# Fitting a minibinder to a Bacillus YjcQ family protein

The surface covered on the target, a YjcQ family protein from Bacillus, had two parts: a helical face rich in asparagine, and an adjoining loop bearing several hydrophobic side chains. A 94-residue minibinder lay across both. All structures and binding effects described here were computed, not measured.

Target sequence: MDKNKLQYAILKEIDKGNTPLNAEIFGISDNEFVNYVNSLMAKKLIVNVKIDFIPSLYEAEITSDGENYLNENSTRGKIYNTVKEIRDWIK

Starting binder: SVSKEEIFKLLDEAEKLAKKNEFNKTLEILKEVVKDAGPFVSEENFKRLKLFHFTFSTYVDLSLEVNGEIDEYGQEILKEGFRNFIQGIRELLQ

Predicted starting complex, target first:
Amino acid sequence: MDKNKLQYAILKEIDKGNTPLNAEIFGISDNEFVNYVNSLMAKKLIVNVKIDFIPSLYEAEITSDGENYLNENSTRGKIYNTVKEIRDWIK
Amino acid sequence: SVSKEEIFKLLDEAEKLAKKNEFNKTLEILKEVVKDAGPFVSEENFKRLKLFHFTFSTYVDLSLEVNGEIDEYGQEILKEGFRNFIQGIRELLQ
């Protein structure tokens, strides 16, 4: 699992408004998903995350820092087009 | 063995600590509560309680690692989250 691609993919899907997200979409455990989402929150790349059972992303919004992160890593921007492609791309 | 009444007392203490932004102390008490609650809840709910605790613990640890502090935004996330976590445990044990 490429951790940088996974972080980018989660943030990209939030930017697209494709929430809610879950661990199954990315082929990872719930603990791994929680760790990545909490990392995005701690780095201030997203806001409006609610933690009920696991982080809920359905109202999550990307920040300016999140947009800058996506732009700085945009060479990945055309690698996948659908949620179905994500697991293959983040390998 | 730990009784439900003893667990409710621990939950009351955790709630007071969370309101005072004593998040690491809150997590310490809730770790004990999750362990003690195991005999009273289904295996599925026990796993959910462990995941809930892991979620808040990792948020606290990452916030401190990345920012050196838990800011006002993070404090509000944690207070709301702990309130929901504690109330969820109370409902499971009643």

The helical part of the site ran from target Asp30 to Lys43, and the loop from Lys44 to Pro55. The binder's third helix supplied most of the starting contacts, with help from its fourth. Each variant was built on, and compared with, the best design up to that point, called the working design. All replacements were in the binder.

## 1. T58N and Y59S

T58N with Y59S yielded a binder predicted to grip the target less firmly than the starting design. Binder Thr58 had hydrogen-bonded to target Asn38, while Tyr59 had rested against target Asn38 and Met41. The variant could not be placed reliably on the target, so its contacts were unknown, and the starting design was retained.

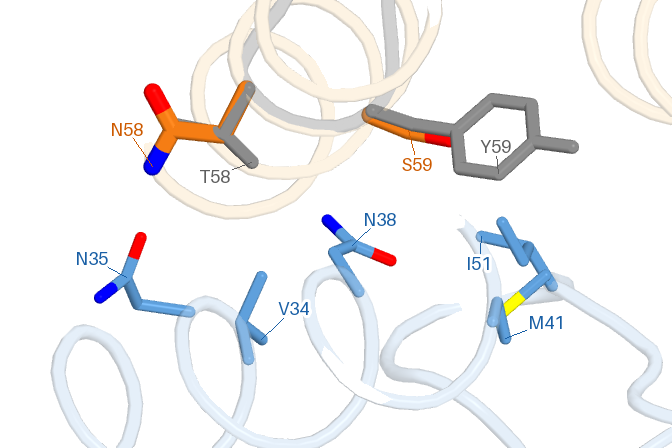
T58N and Y59S laid onto the earlier design's pose, with old side chains gray, new ones orange, and target residues including Asn35, Asn38 and Met41 blue. In every panel, a dashed line is a polar contact in that particular model; a bond that most other predictions lack is treated as absent in the text.

## 2. F56G and L62G

For F56G with L62G, the predicted outcome was a looser binder. Binder Phe56 had touched target Ile51, and Leu62 had covered target Asn38 and Ser39. No dependable arrangement of the complex emerged. Glycine removes a side chain and tends to destabilize helices, and either effect may have contributed.

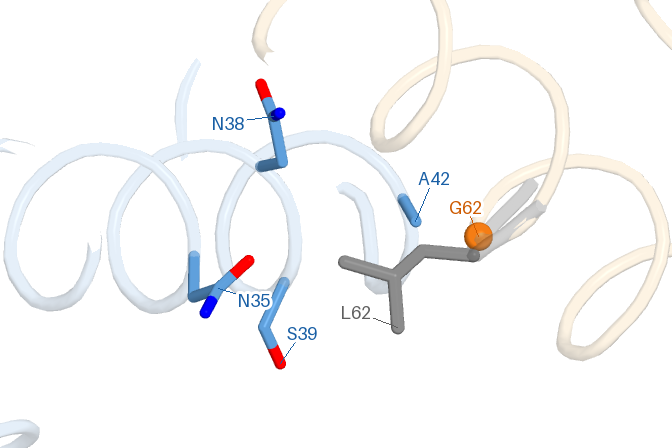
L62G beside target Asn35, Asn38, Ser39 and Ala42.

## 3. T58N

With T58N alone, the binder was expected to bind far better. Where binder Thr58 had hydrogen-bonded to target Asn38, Asn58 bonded to both Asn35 and Asn38. An amide can donate and accept hydrogen bonds, which probably suited these neighboring target amides. Binder Tyr73 also gained a bond to the backbone of target Val49. This became the working design, and it implicated Y59S in the result of variant 1.

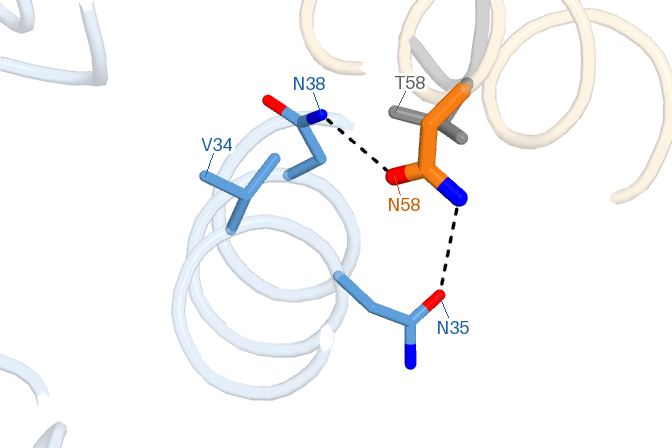
T58N with target Val34, Asn35 and Asn38.

## 4. F52Y and F54M

F52Y with F54M gave a modelled grip far weaker than the working design's. Binder Phe52 had lain against target Asp52 and Phe53, and binder Phe54 against target Asn31 and Val34. With no trustworthy structure and two simultaneous changes, the loss could not be assigned to either the added hydroxyl or the missing ring.

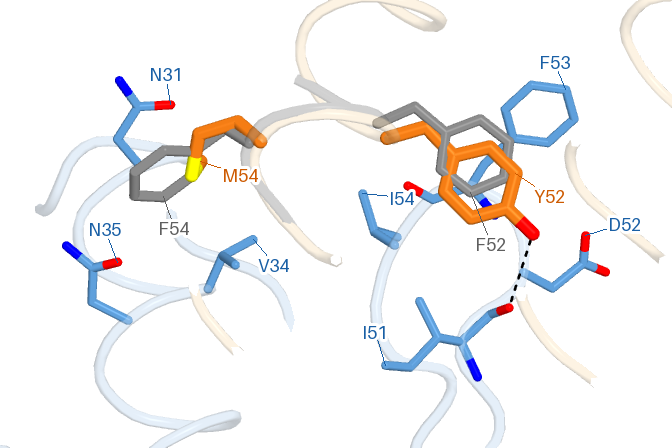
F52Y and F54M among target residues including Asn31, Val34, Asp52 and Phe53.

## 5. G74T and I77Q

The prediction for G74T with I77Q was a tighter binder. Binder Gly74 had made no lasting contact, whereas Thr74 hydrogen-bonded to target Lys44. Binder Gln77 kept isoleucine's contact with target Ile51 and bonded to the backbone of target Val49, as binder Tyr73 lost its bond there. Binder Tyr59 gained contact with target Ala42, while Thr55 parted from target Ile51. The new polar links plausibly helped, though neither replacement was tested alone. Both were carried forward.

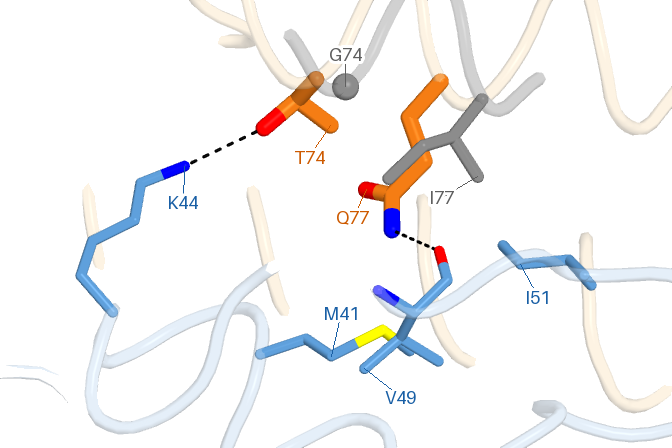
G74T and I77Q with target Met41, Lys44, Val49 and Ile51.

## 6. E80D

When E80D was made, the binder was predicted to bind about equally well. Binder Glu80 had only grazed target Lys50, and the shorter aspartate had no consistent partner. Binder Leu51 also lost contact with target Phe53. These contacts apparently mattered little, and Glu80 stayed.

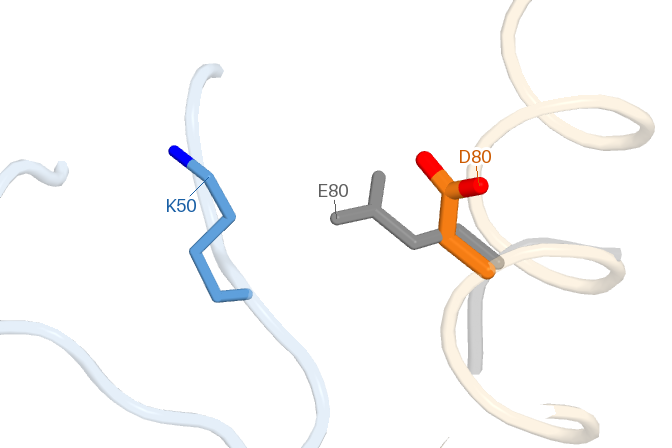
E80D near target Lys50.

## 7. S63D

S63D produced a binder computed to hold the target far less firmly. Binder Ser63 had just brushed target Ala42, and the variant's placement was uncertain. A larger, charged group may have been hard to accommodate beside alanine's methyl group, which offers a carboxylate nothing in return for lost water.

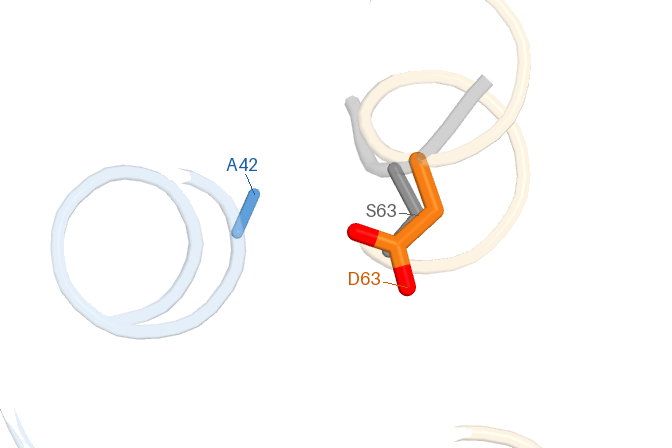
S63D laid onto the earlier design's pose, beside target Ala42.

## 8. F56N

For F56N, predicted binding was on par with the working design. Binder Phe56 had pressed against target Ile51, which Asn56 scarcely reached. Binder Leu51 also lost target Asn31, and Gln77 lost target Ile51. New hydrogen bonds may have compensated, from binder Thr55 and Asn84 to the target backbone at Phe53 and Ile51, respectively. The replacement was not adopted.

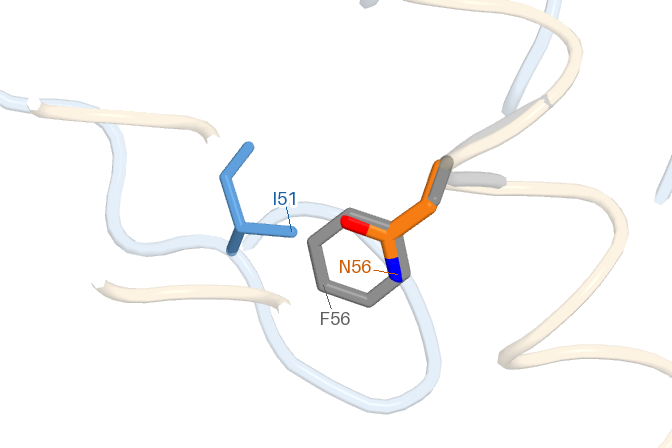
F56N next to target Ile51.

## 9. F54N and N58Q

With F54N and N58Q, the binder was expected to bind far worse. Binder Phe54 had covered target Asn31 and Val34, and Asn58 had bonded to target Asn35 and Asn38. The new contacts could not be established. Lost hydrophobic surface, an amide extended one carbon too far, or both could have been responsible.

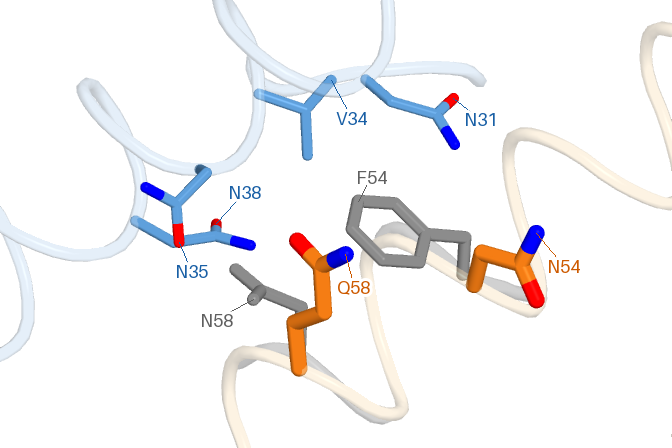
F54N and N58Q overlaid on the earlier design's pose, with target Asn31, Val34, Asn35 and Asn38.

## 10. F52Y and V66T

F52Y with V66T yielded a much weaker predicted grip. Binder Phe52 had met target Asp52 and Phe53, and Val66 had met target Ala42 and Lys43. Both replacements introduced a hydroxyl into a nonpolar side chain, and no convincing complex resulted. F52Y had now featured in two large losses, which cast suspicion on it without isolating it.

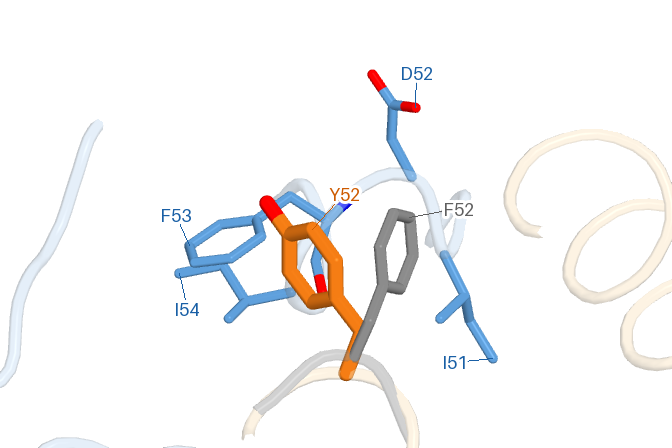
F52Y laid onto the earlier design's pose, with target Ile51, Asp52, Phe53 and Ile54.

## 11. R48L and Y59M

The computed outcome of R48L with Y59M was a far looser binder. Binder Arg48 had leaned on target Phe53, while Tyr59 had spanned target Asn38, Met41, Ala42 and Ile51. The variant's position remained unresolved. Flexible methionine may have been a poor substitute for a broad ring, but R48L could also have contributed.

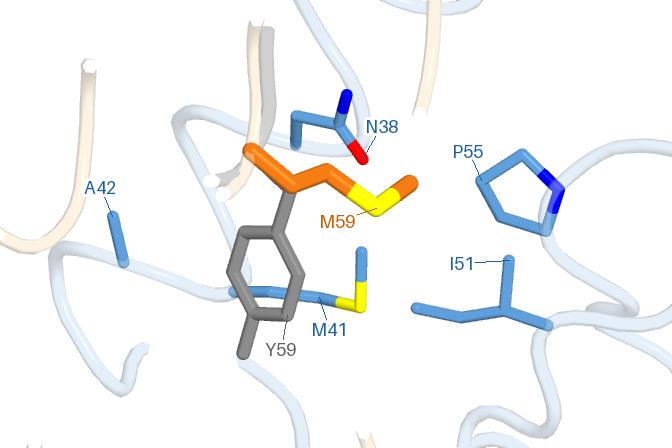
Y59M overlaid on the earlier design's pose, with target Asn38, Met41, Ala42, Ile51 and Pro55.

## 12. Y59W

When Y59W was made, the binder was predicted to bind worse. Tryptophan kept tyrosine's contacts with target Asn38, Met41 and Ile51, but not Ala42. Binder Phe52 and Thr55 gained contact with target Ile51, yet binder Leu51 lost target Asn31 and Phe53, and Gln77 lost its bond to target Val49. The bulkier ring seemed to fit at its neighbors' expense.

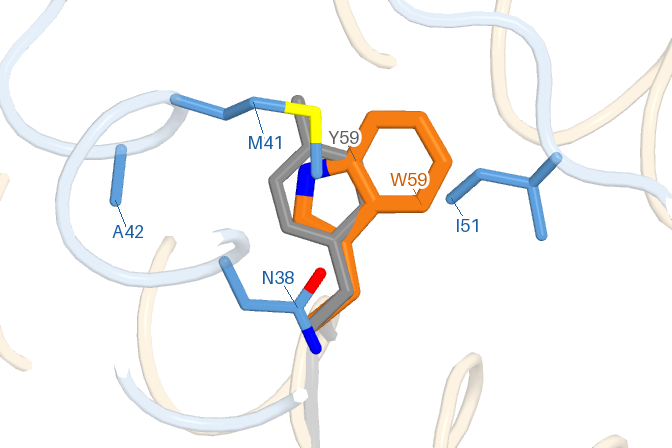
Y59W with target Asn38, Met41, Ala42 and Ile51.

## 13. L51N and F54Y

L51N with F54Y gave a binder modelled to grip far less firmly. Binder Leu51 had touched target Asp30, Asn31, Phe53 and Ile54, of which asparagine retained only Phe53. Binder Tyr54 preserved the ring's contacts with target Asn31 and Val34. Elsewhere, binder Thr55 lost target Pro55, and Asn58 lost its bond to target Asn35. The contacts pointed toward L51N, although the two effects were not separated.

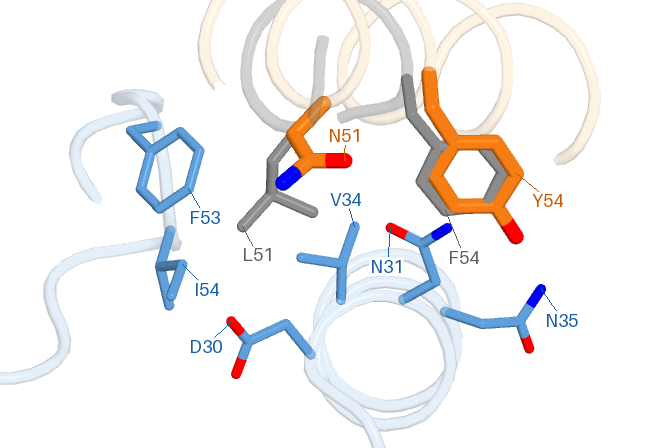
L51N and F54Y among target residues including Asp30, Asn31, Val34, Phe53 and Ile54.

## 14. R48Y

For R48Y, the prediction was looser binding. Binder Arg48 had lain against target Phe53, but tyrosine found no stable contact, and binder Leu51 lost target Asn31 and Phe53. Arginine's flexible reach and positive charge may have suited the target's aromatic ring better.

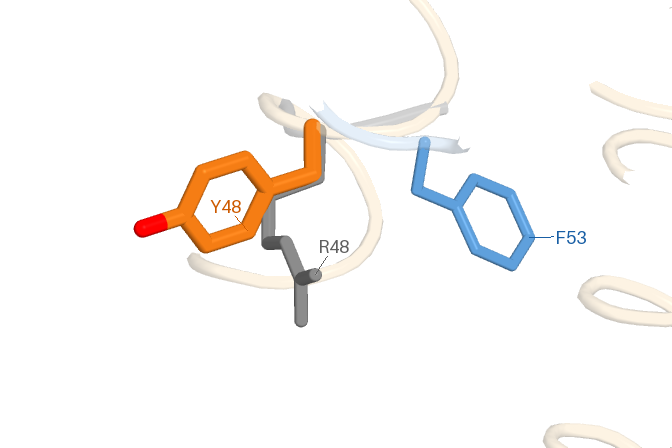
R48Y near target Phe53.

## 15. Y59V

With Y59V, the binder was expected to bind far worse. Binder Tyr59 had bridged the target's helical face and Ile51 in its loop. The variant gave no reliable bound structure, but short, branched valine probably could not span that distance.

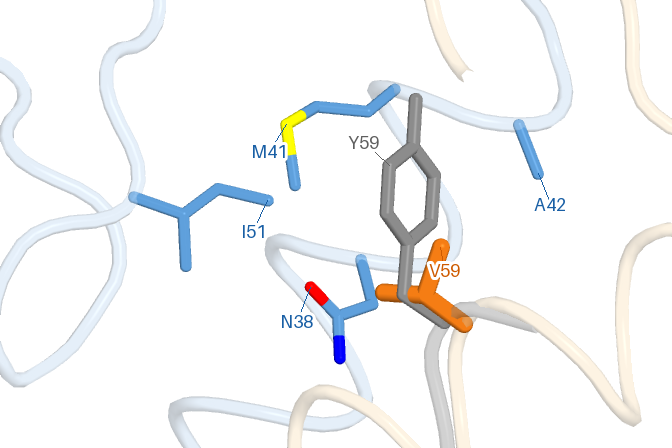
Y59V laid onto the earlier design's pose, with target Asn38, Met41, Ala42 and Ile51.

## 16. F52G

F52G yielded a binder predicted to grip more firmly than the working design. Binder Phe52 had contacted target Asp52 and Phe53, whereas glycine only skimmed Phe53. Binder Leu51 lost that target residue, but Leu49 now touched it and Thr55 bonded to its backbone. Binder Phe56 also reached target Asp52. Removing the ring may have let the target loop settle against the binder, a reading consistent with the losses in both variants carrying the larger tyrosine. F52G was kept.

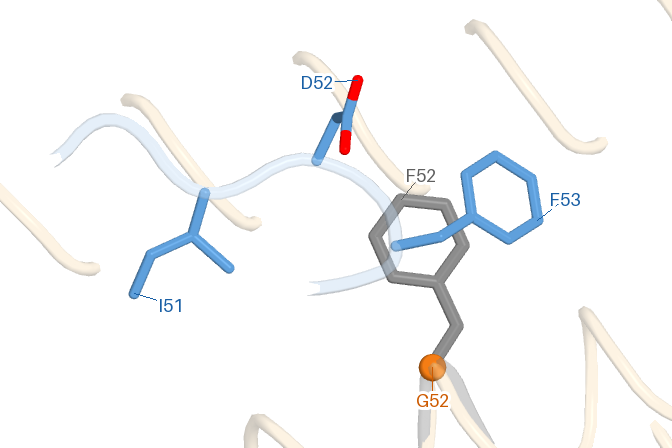
F52G with target Ile51, Asp52 and Phe53.

## The resulting design

Variant 16 ranked best overall. It carried F52G, T58N, G74T and I77Q, and was predicted to bind far better than the starting design, with a confidently modelled interface.

Final binder: SVSKEEIFKLLDEAEKLAKKNEFNKTLEILKEVVKDAGPFVSEENFKRLKLGHFTFSNYVDLSLEVNGEIDEYTQEQLKEGFRNFIQGIRELLQ

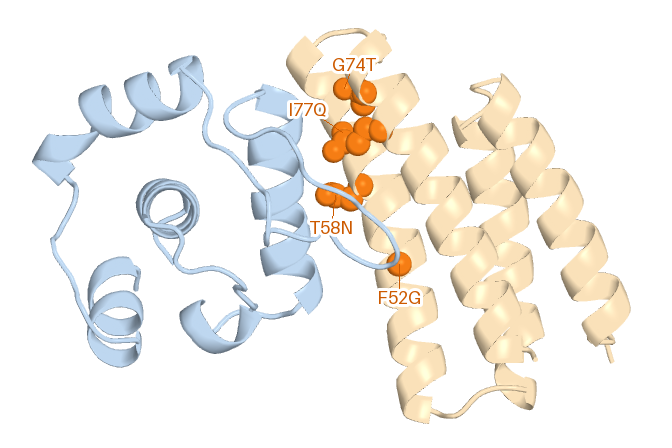
The whole final complex, with the target pale blue, the binder pale orange, and side chains that differ from the start as orange spheres.

## What this target wants from a binder

Along the target's helical face, the predictions favored asparagine at binder position 58, pairing with target Asn35 and Asn38, and tyrosine at 59, reaching from helix to loop. Hydrophobic binder residues Leu51, Phe54, Leu62 and Val66 flanked this center, although they were changed only alongside other positions. On the binder's fourth helix, Thr74 and Gln77 were favored as a pair, offering hydrogen bonds to target Lys44 and the Val49 backbone.

Around target Phe53, the predictions favored leaving room with glycine at binder position 52. Binder Arg48, Leu49, Phe85 and Leu92 then contacted that target residue, while Thr55 bonded to its backbone. Binder position 56 tolerated asparagine, and position 80 aspartate.

The predictions argued against aspartate at binder position 63, tyrosine at 48, and every substitute tried for Tyr59, whether smaller or larger. Less certainly, they also disfavored tyrosine at 52 and polar replacements for the hydrophobic flanking residues.